Nanobody substitutions against a C-deglycosylation enzyme beta subunit

A proline in a surface loop marked this site on the target, the beta subunit of a C-deglycosylation enzyme from Sphingomonadaceae, or possibly one domain of it. Around the proline lay a partly hydrophobic strand, a short helix and several acidic side chains.

Target sequence: MLPAETVIGQSGLVRVDGEIRLGVRLPWYRSLPLSTVFVEALSIDGDPVDPEAITFLYGGDRWTLAELADQTNRFWFVLDEAFLAISHPQLDVGESHVVALTISIFPPYIPGMKRANPQSEALVVHERMAA

Starting nanobody: EVQLVESGGGVVQPGGSLRLSCAASGFKLILYIMYWYRQAAGIERELIATIIGNRFPDYVDSVKGRFTISRDNSENTMYLQMNSLRAEDTGLYYCARSTAWNPDPLYWGQGTLVTVSS

Predicted complex (target, then binder):
């Protein structure tokens, strides 16, 4: 069981059909609309990943991070793993990288609340077969 | 290149209004935490408003109810609507952007001067 405030999912860093993906989880105890989730920071080995290089993958859908703000009716359920697909940098299978991720949430039923959830892990890139 | 350019400052009477603009280039505003700061003569810069994405603006108590932060993503511009201005609001107003992994502002505009003359 991952602690409720963790944001790095159990899949860790994976490569799927040449695409680097980081497993992520909602750091909250209730499901939230995607529009209330903000990827505040992502770095690999201390180097920030360009937010425009990141695509959010969930439930068979893909959104840029900018598009998440419009997803007021699409919920991220608390037990579902989602993924951040990273178009650059490219990472090789078997390499270990320090990944630092902060996901902030804004539960809509608690006005004015922002909860930042930082996490840093050393992760090895694993190959994963599509489907 | 990241650039922030403030405009809209000027001289107003107490009780008046101004709208400040912060034009951003080199990045998309909606992806970052954005700030408004102000600085009066002889004082350290004071954070006055924060906006994250297009959500949850937050304000210091001295400006709550009088100032409104907003953004226009199609123009990549952030605004500060300042109403019911007071003499203590006089100062240089700066917009700022966080880094992707450091919550403190790293990129600053040049500032725009607001003078509230009694």
């Amino acid at each position: 069981m991952l602690p409720a405030e963790t944001v790095i999912g159990q899949s860790g860093l994976v490569r799927v059909d040449g695409e680097i993906r980081l497993g992520v989880r909602l750091p909250w105890y209730r499901s939230l609309p995607l529009s209330t989730v903000f990827v505040e920071a992502l770095s690999i080995d201390g180097d920030p990943v360009d937010p425009e290089a990141i695509t959010f993958l969930y439930g068979g859908d893909r959104w840029t991070l900018a598009e998440l703000a419009d997803q007021t009716n699409r919920f991220w359920f608390v037990l579902d793993e989602a993924f951040l697909a990273i178009s650059h940098p490219q990472l090789d299978v078997g390499e270990s990288h320090v990944v630092a991720l902060t996901i902030s949430i804004f539960p809509p039923y608690i006005p004015g609340m922002k909860r930042a959830n930082p996490q840093s892990e050393a992760l090895v890139v694993h190959e994963r077969m599509a489907a | 290149e990241v650039q922030l350019v403030e405009s809209g400052g000027g001289v107003v009477q107490p009780g008046g209004s101004l709208r400040l603009s912060c034009a951003a280039s080199g990045f998309k505003l909606i992806l970052y935490i954005m700030y408004w700061y102000r600085q009066a003569a002889g004082i350290e810069r004071e954070l006055i408003a924060t906006i994250i994405g297009n959500r949850f603006p937050d304000y210091v108590d001295s400006v709550k109810g009088r100032f409104t932060i907003s953004r226009d993503n199609s123009e990549n511009t952030m605004y500060l609507q300042m109403n019911s201005l007071r003499a203590e609001d006089t100062g240089l107003y700066y917009c700022a952007r966080s880094t992707a992994w450091n919550p403190d502002p790293l990129y600053w505009g040049q500032g725009t001067l607001v003078t509230v003359s009694s």

All structures and effects described here came from computation, not from experiment. Numbering is sequential along each chain and follows no antibody scheme. At the start, the binder's CDR1 covered the proline, target P51, while CDR2 lay against target F38 and F106, and CDR3 reached target P48.

The first step, Y32T, replaced a CDR1 tyrosine that rested on target P51. It ranked worse than the starting design, which remained the running best. The variant could not be placed reliably, but a short threonine would plausibly cover the proline less well than an aromatic ring.

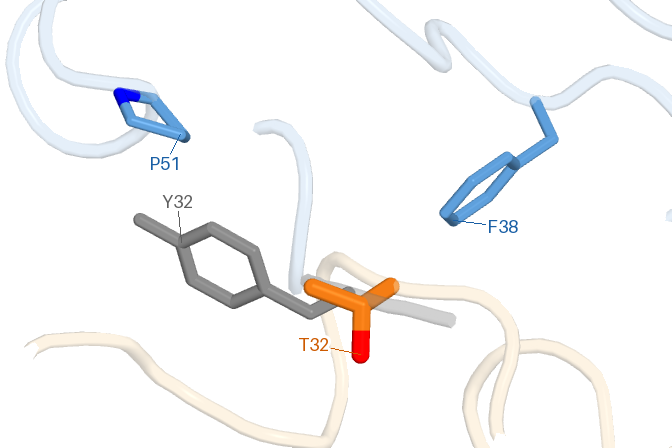
Y32T near target F38 and P51, with the old side chain gray, the new one orange and target residues blue. In every panel, a dashed line is a polar contact in that particular model; the discussion ignores those that don't recur across predictions.

Next door, L31M changed a leucine that lay between target loop residues P51 and E52 and helix residues L65 and A66. The calculation disfavored it. No dependable binding geometry emerged, although the result suggested that hydrophobicity alone was insufficient here.

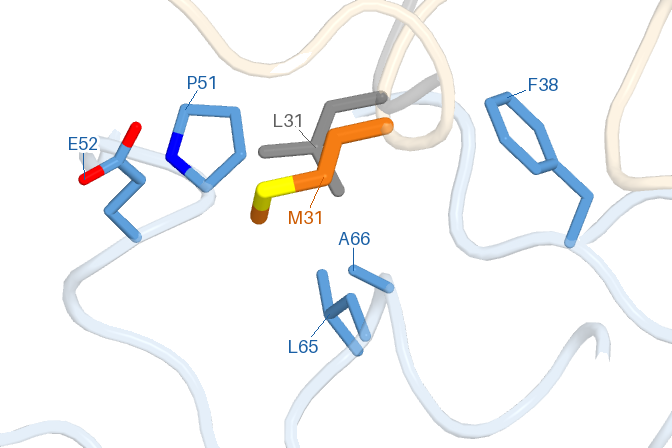
L31M with target F38, P51, E52, L65 and A66.

L31Y and Y32F then altered both of these P51 contacts together. The pair ranked about level with the start and was not kept. Phenylalanine may have preserved what the tyrosine ring supplied, but the placement was uncertain and the two effects could not be separated.

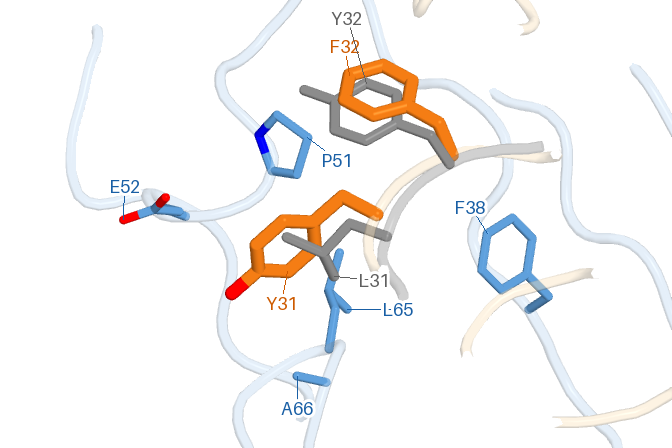
L31Y and Y32F beside target F38, P51, E52, L65 and A66.

In CDR3, A100F enlarged an alanine that only grazed target E40, A41, L42 and P48. The modelled interface improved greatly, and this became the running best. The ring lay along target strand residues V39 to L42 and reached V49, P51 and I54, while binder W101 lost touch with target G46. Phenylalanine probably filled a hydrophobic hollow that a methyl group had left mostly empty.

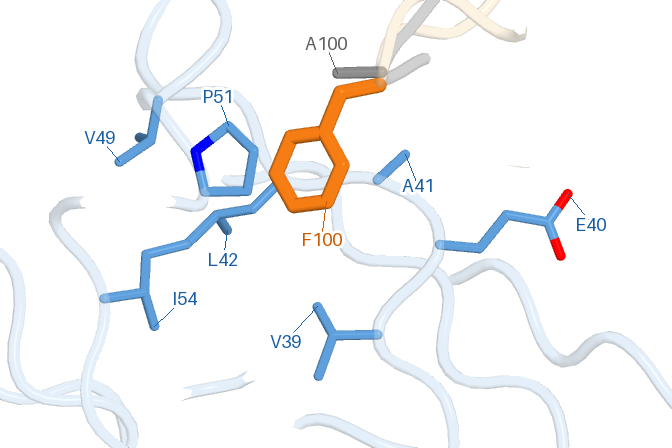
A100F among target V39, E40, A41, L42, V49, P51 and I54.

On that background, L31Y alone replaced the leucine touching target P51, E52, L65 and A66. It was predicted to destabilize the complex and was dropped. Tyrosine kept the same partners, but binder F100 lost target V49, so the larger ring may have disturbed the packing nearby.

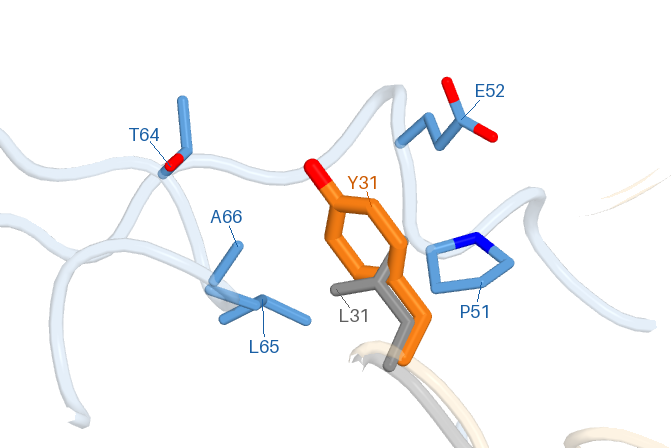
L31Y with target P51, E52, T64, L65 and A66.

The next step combined I52V, at a CDR2 isoleucine against target F38, F106 and K114, with F100S, at the ring in the hollow. This ranked worse than the running best. Valine no longer reached target K114, and serine merely brushed target E40 and A41. Both substitutions removed nonpolar surface, so either could have contributed.

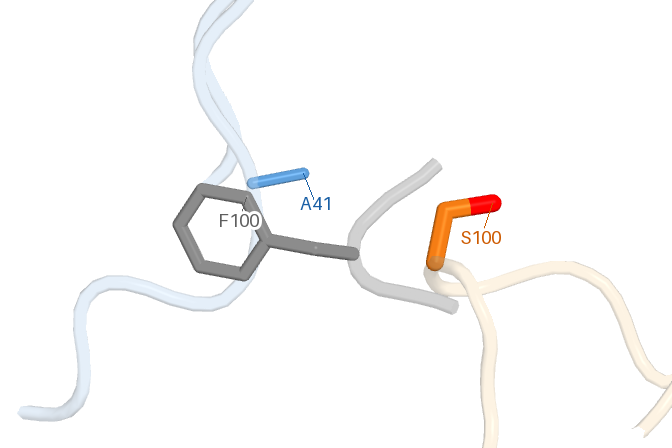
F100S near target A41, with the old binder superposed on the new pose.

I33Y, at a CDR1 isoleucine touching target F38 and E40, came with F100A, again at the ring along the target strand. The modelled interface deteriorated, and neither was kept. The binder shifted, its new tyrosine hydrogen bonding to target E40 and its alanine retaining only target P51. Fresh hydrogen bonds from binder K28 and N54 apparently could not repay the packing lost in the hollow and at target F106 and K114.

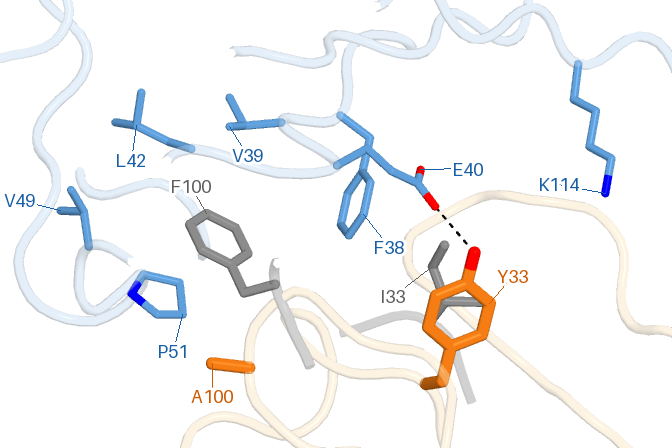
F100A and I33Y with target F38, V39, E40, L42, V49, P51 and K114.

W101L exchanged the CDR3 tryptophan that leaned on target P48. The calculation strongly favored it, and it joined A100F in the running best. Leucine still touched P48, and binder F100 gained a main-chain to main-chain hydrogen bond with target L42. The smaller side chain probably let CDR3 settle against the strand.

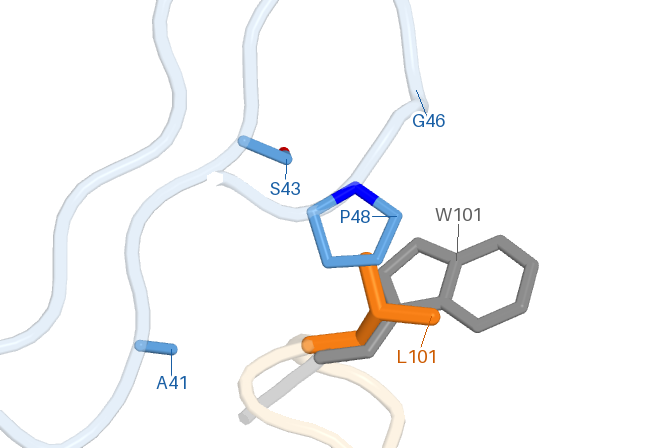
W101L beside target A41, S43, G46 and P48.

F56Y and P57I changed adjacent CDR2 residues, neither of which held a persistent target contact in the running best. The pair was predicted to be advantageous, and both were carried forward. Y56 lay against target F106, M113 and K114, whereas I57 found no lasting partner. Elsewhere, binder I30 reached target A69 and binder N54 hydrogen bonded to target D70. The tyrosine's packing may have helped, but so may a loop freed from proline's constraint.

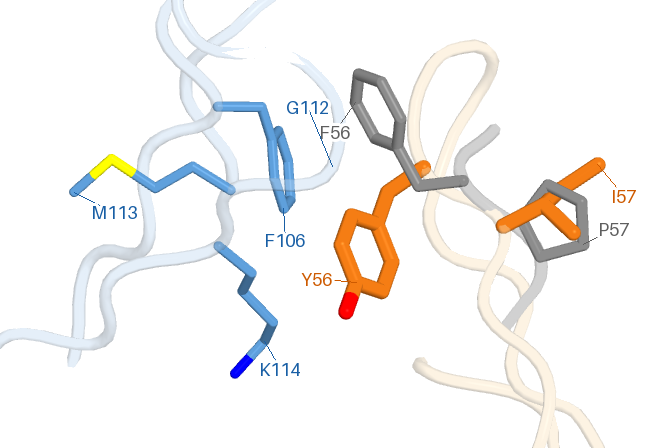
F56Y and P57I with target F106, G112, M113 and K114.

K28M replaced a CDR1 lysine lying against target E52. It ranked far worse and was discarded. Methionine still touched E52, but the binder moved: its L31 lost target E52 and A66 and its Y32 lost target P51, even as F100 gained contacts. The positive charge may have helped hold CDR1 beside this acidic loop, although no salt bridge had been modelled.

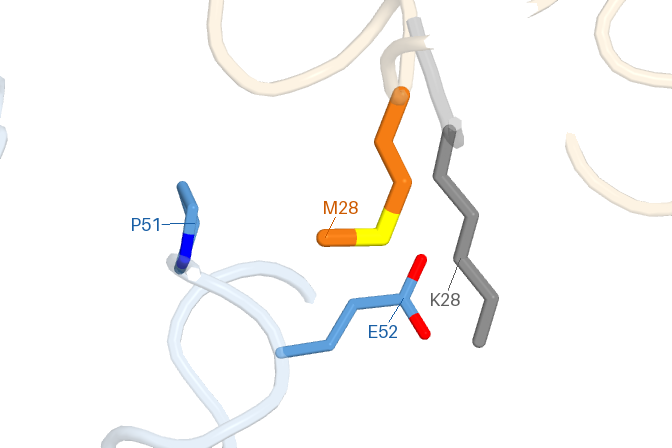
K28M next to target P51 and E52.

L31W put tryptophan in place of the leucine seated among target P51, E52, L65 and A66. The substitution was predicted to be severely damaging. There was no trustworthy pose to inspect, but the indole was probably too bulky for the space between loop and helix.

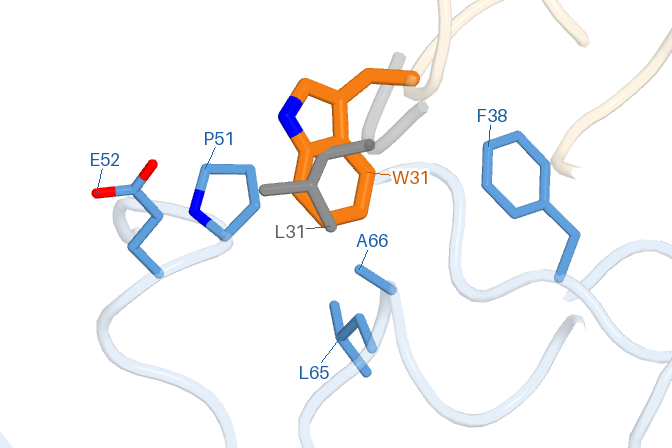
L31W with target F38, P51, E52, L65 and A66.

F27R changed a CDR1 phenylalanine in only glancing contact with target E52. It was predicted to be tolerated, with no real gain, and the running best stood. Arginine formed a salt bridge with target D50, whose benefit may have been offset by the cost of desolvating the charges or losing the ring.

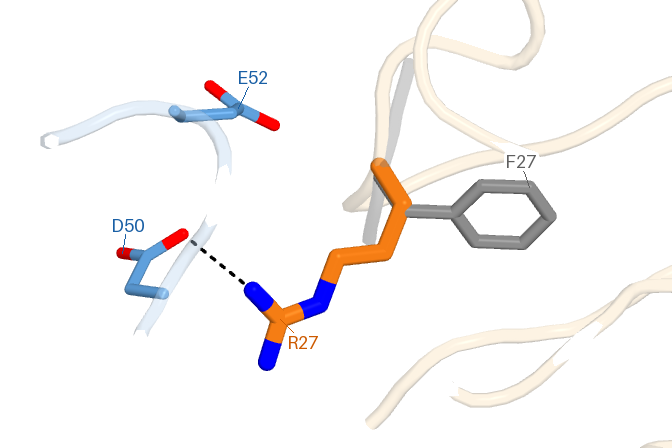
F27R near target D50 and E52.

F100Y added a hydroxyl to the ring lying between the target strand and V49, P51 and I54. The ranking hardly moved, so phenylalanine stayed. Tyrosine preserved the packing and the main-chain bond to target L42, and added a hydrogen bond to the backbone of target V39. Binder R55 also gained a bond to the backbone of target S35, but binder I30 and N54 let go of target A69, perhaps cancelling the gains.

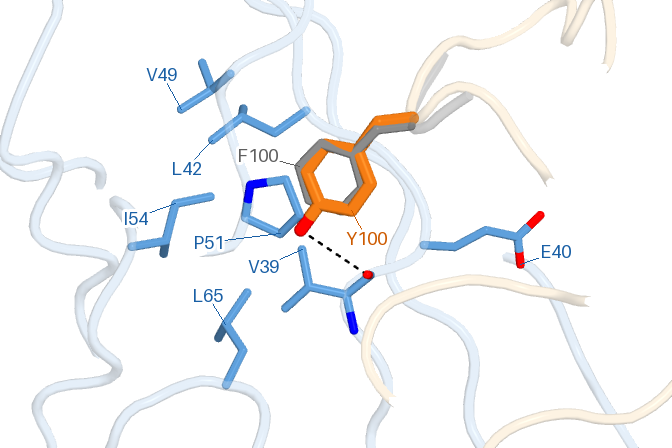
F100Y among target V39, E40, L42, V49, P51, I54 and L65.

I33Y and I52F replaced the isoleucines that shared target F38, the former also touching target E40 and the latter target F106 and K114. Together they were strongly disfavored. Y33 hydrogen bonded to target E40 and K114, and F52 added E40 to the earlier partners at its position. Despite other gains, binder N54 lost its packing against target A69 and its bond to D70, and binder R55 its packing against target S35. The two rings may have pushed CDR2 out of its seat.

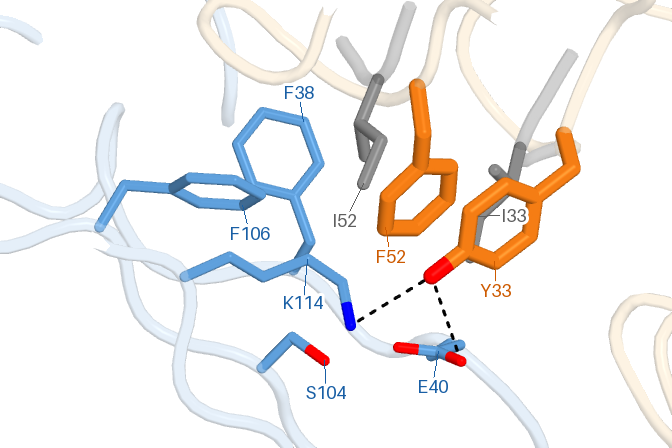
I52F and I33Y with target F38, E40, S104, F106 and K114.

L31K introduced a positive charge where leucine contacted target P51, E52, L65 and A66. The variant ranked far below the running best and had no reliable placement. Any attraction to E52 was presumably outweighed by the cost of putting a charge among nonpolar neighbors.

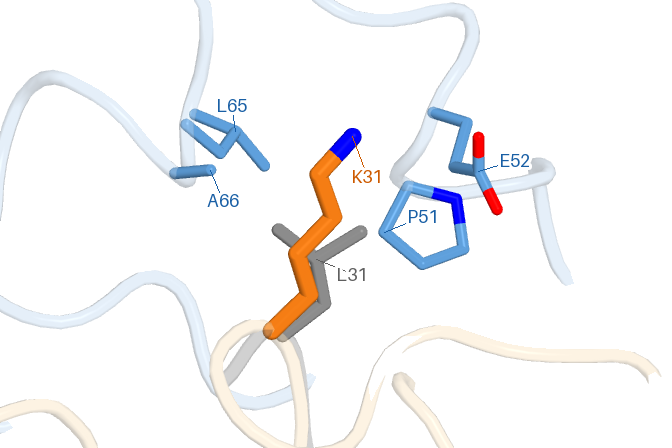
L31K beside target P51, E52, L65 and A66, with the variant superposed on the earlier design's pose.

Y56V and F100L made aliphatic residues of the ring against target F106, M113 and K114 and the ring in the hollow. The modelled interface deteriorated sharply. Valine held no consistent contact, and leucine kept only target A41 and P51, without the main-chain bond to L42. Both side chains probably lacked the necessary reach, though their shares of the loss were unresolved.

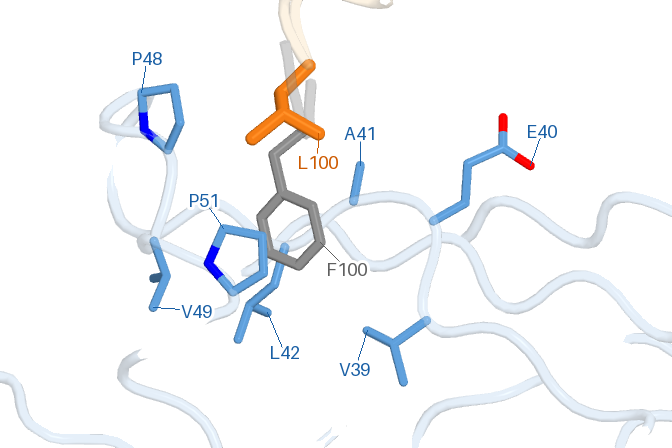
F100L with target V39, E40, A41, L42, P48, V49 and P51.

Y32L, at the tyrosine on target P51, was paired with G53H, at a CDR2 glycine that just skimmed target F38. The combination was predicted to destabilize the complex. Histidine reached target F38 and A69, but leucine scarcely met P51, and binder N54 lost its packing against target A69 and its bond to D70. A less covered proline or a crowded CDR2 could each explain this.

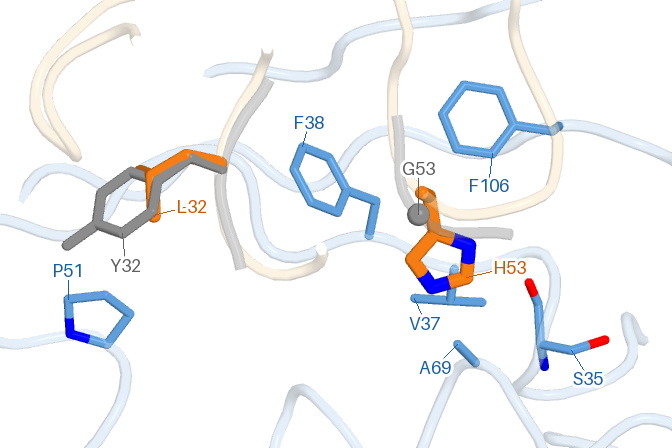
G53H and Y32L with target S35, V37, F38, P51, A69 and F106.

Y32G removed the side chain resting on target P51 altogether. The calculation disfavored it heavily and gave no convincing pose. Loss of the ring, perhaps with added flexibility in CDR1, was the likely cause.

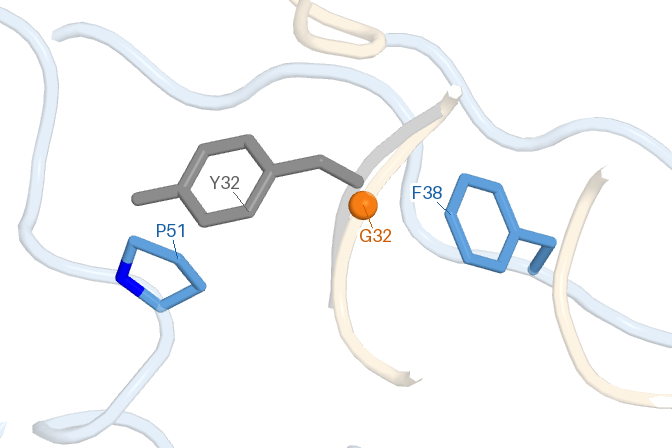
Y32G near target F38 and P51, with the variant superposed on the earlier design's pose.

The best design overall carried A100F, W101L, F56Y and P57I. It ranked far better than the start, and its interface was predicted with confidence.

Final nanobody: EVQLVESGGGVVQPGGSLRLSCAASGFKLILYIMYWYRQAAGIERELIATIIGNRYIDYVDSVKGRFTISRDNSENTMYLQMNSLRAEDTGLYYCARSTFLNPDPLYWGQGTLVTVSS

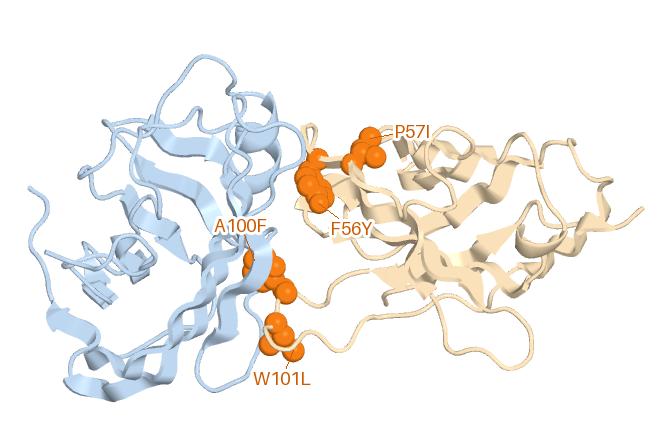
The whole final complex, with the target pale blue, the binder pale orange and side chains that differ from the start as orange spheres.

Against this target, the predictions favored an aromatic ring at binder position 100, phenylalanine or tyrosine, lying between the target's V39 to L42 strand and P51. Beside it, they preferred leucine to tryptophan at 101, which came with a main-chain bond to that strand. In CDR1 they favored lysine at 28 next to target E52, leucine at 31 between loop and helix, and an aromatic residue at 32 on the proline. In CDR2 they favored Y56 and I57 as a pair, with the tyrosine against target F106, M113 and K114. Isoleucines at binder 33 and 52 and glycine at 53 appeared worth keeping, although they were changed only in combinations. The changes to avoid were shrinking the rings at 32 and 100, removing the charge at 28, putting bulkier, more flexible or charged residues at 31, and gaining hydrogen bonds at the expense of existing packing.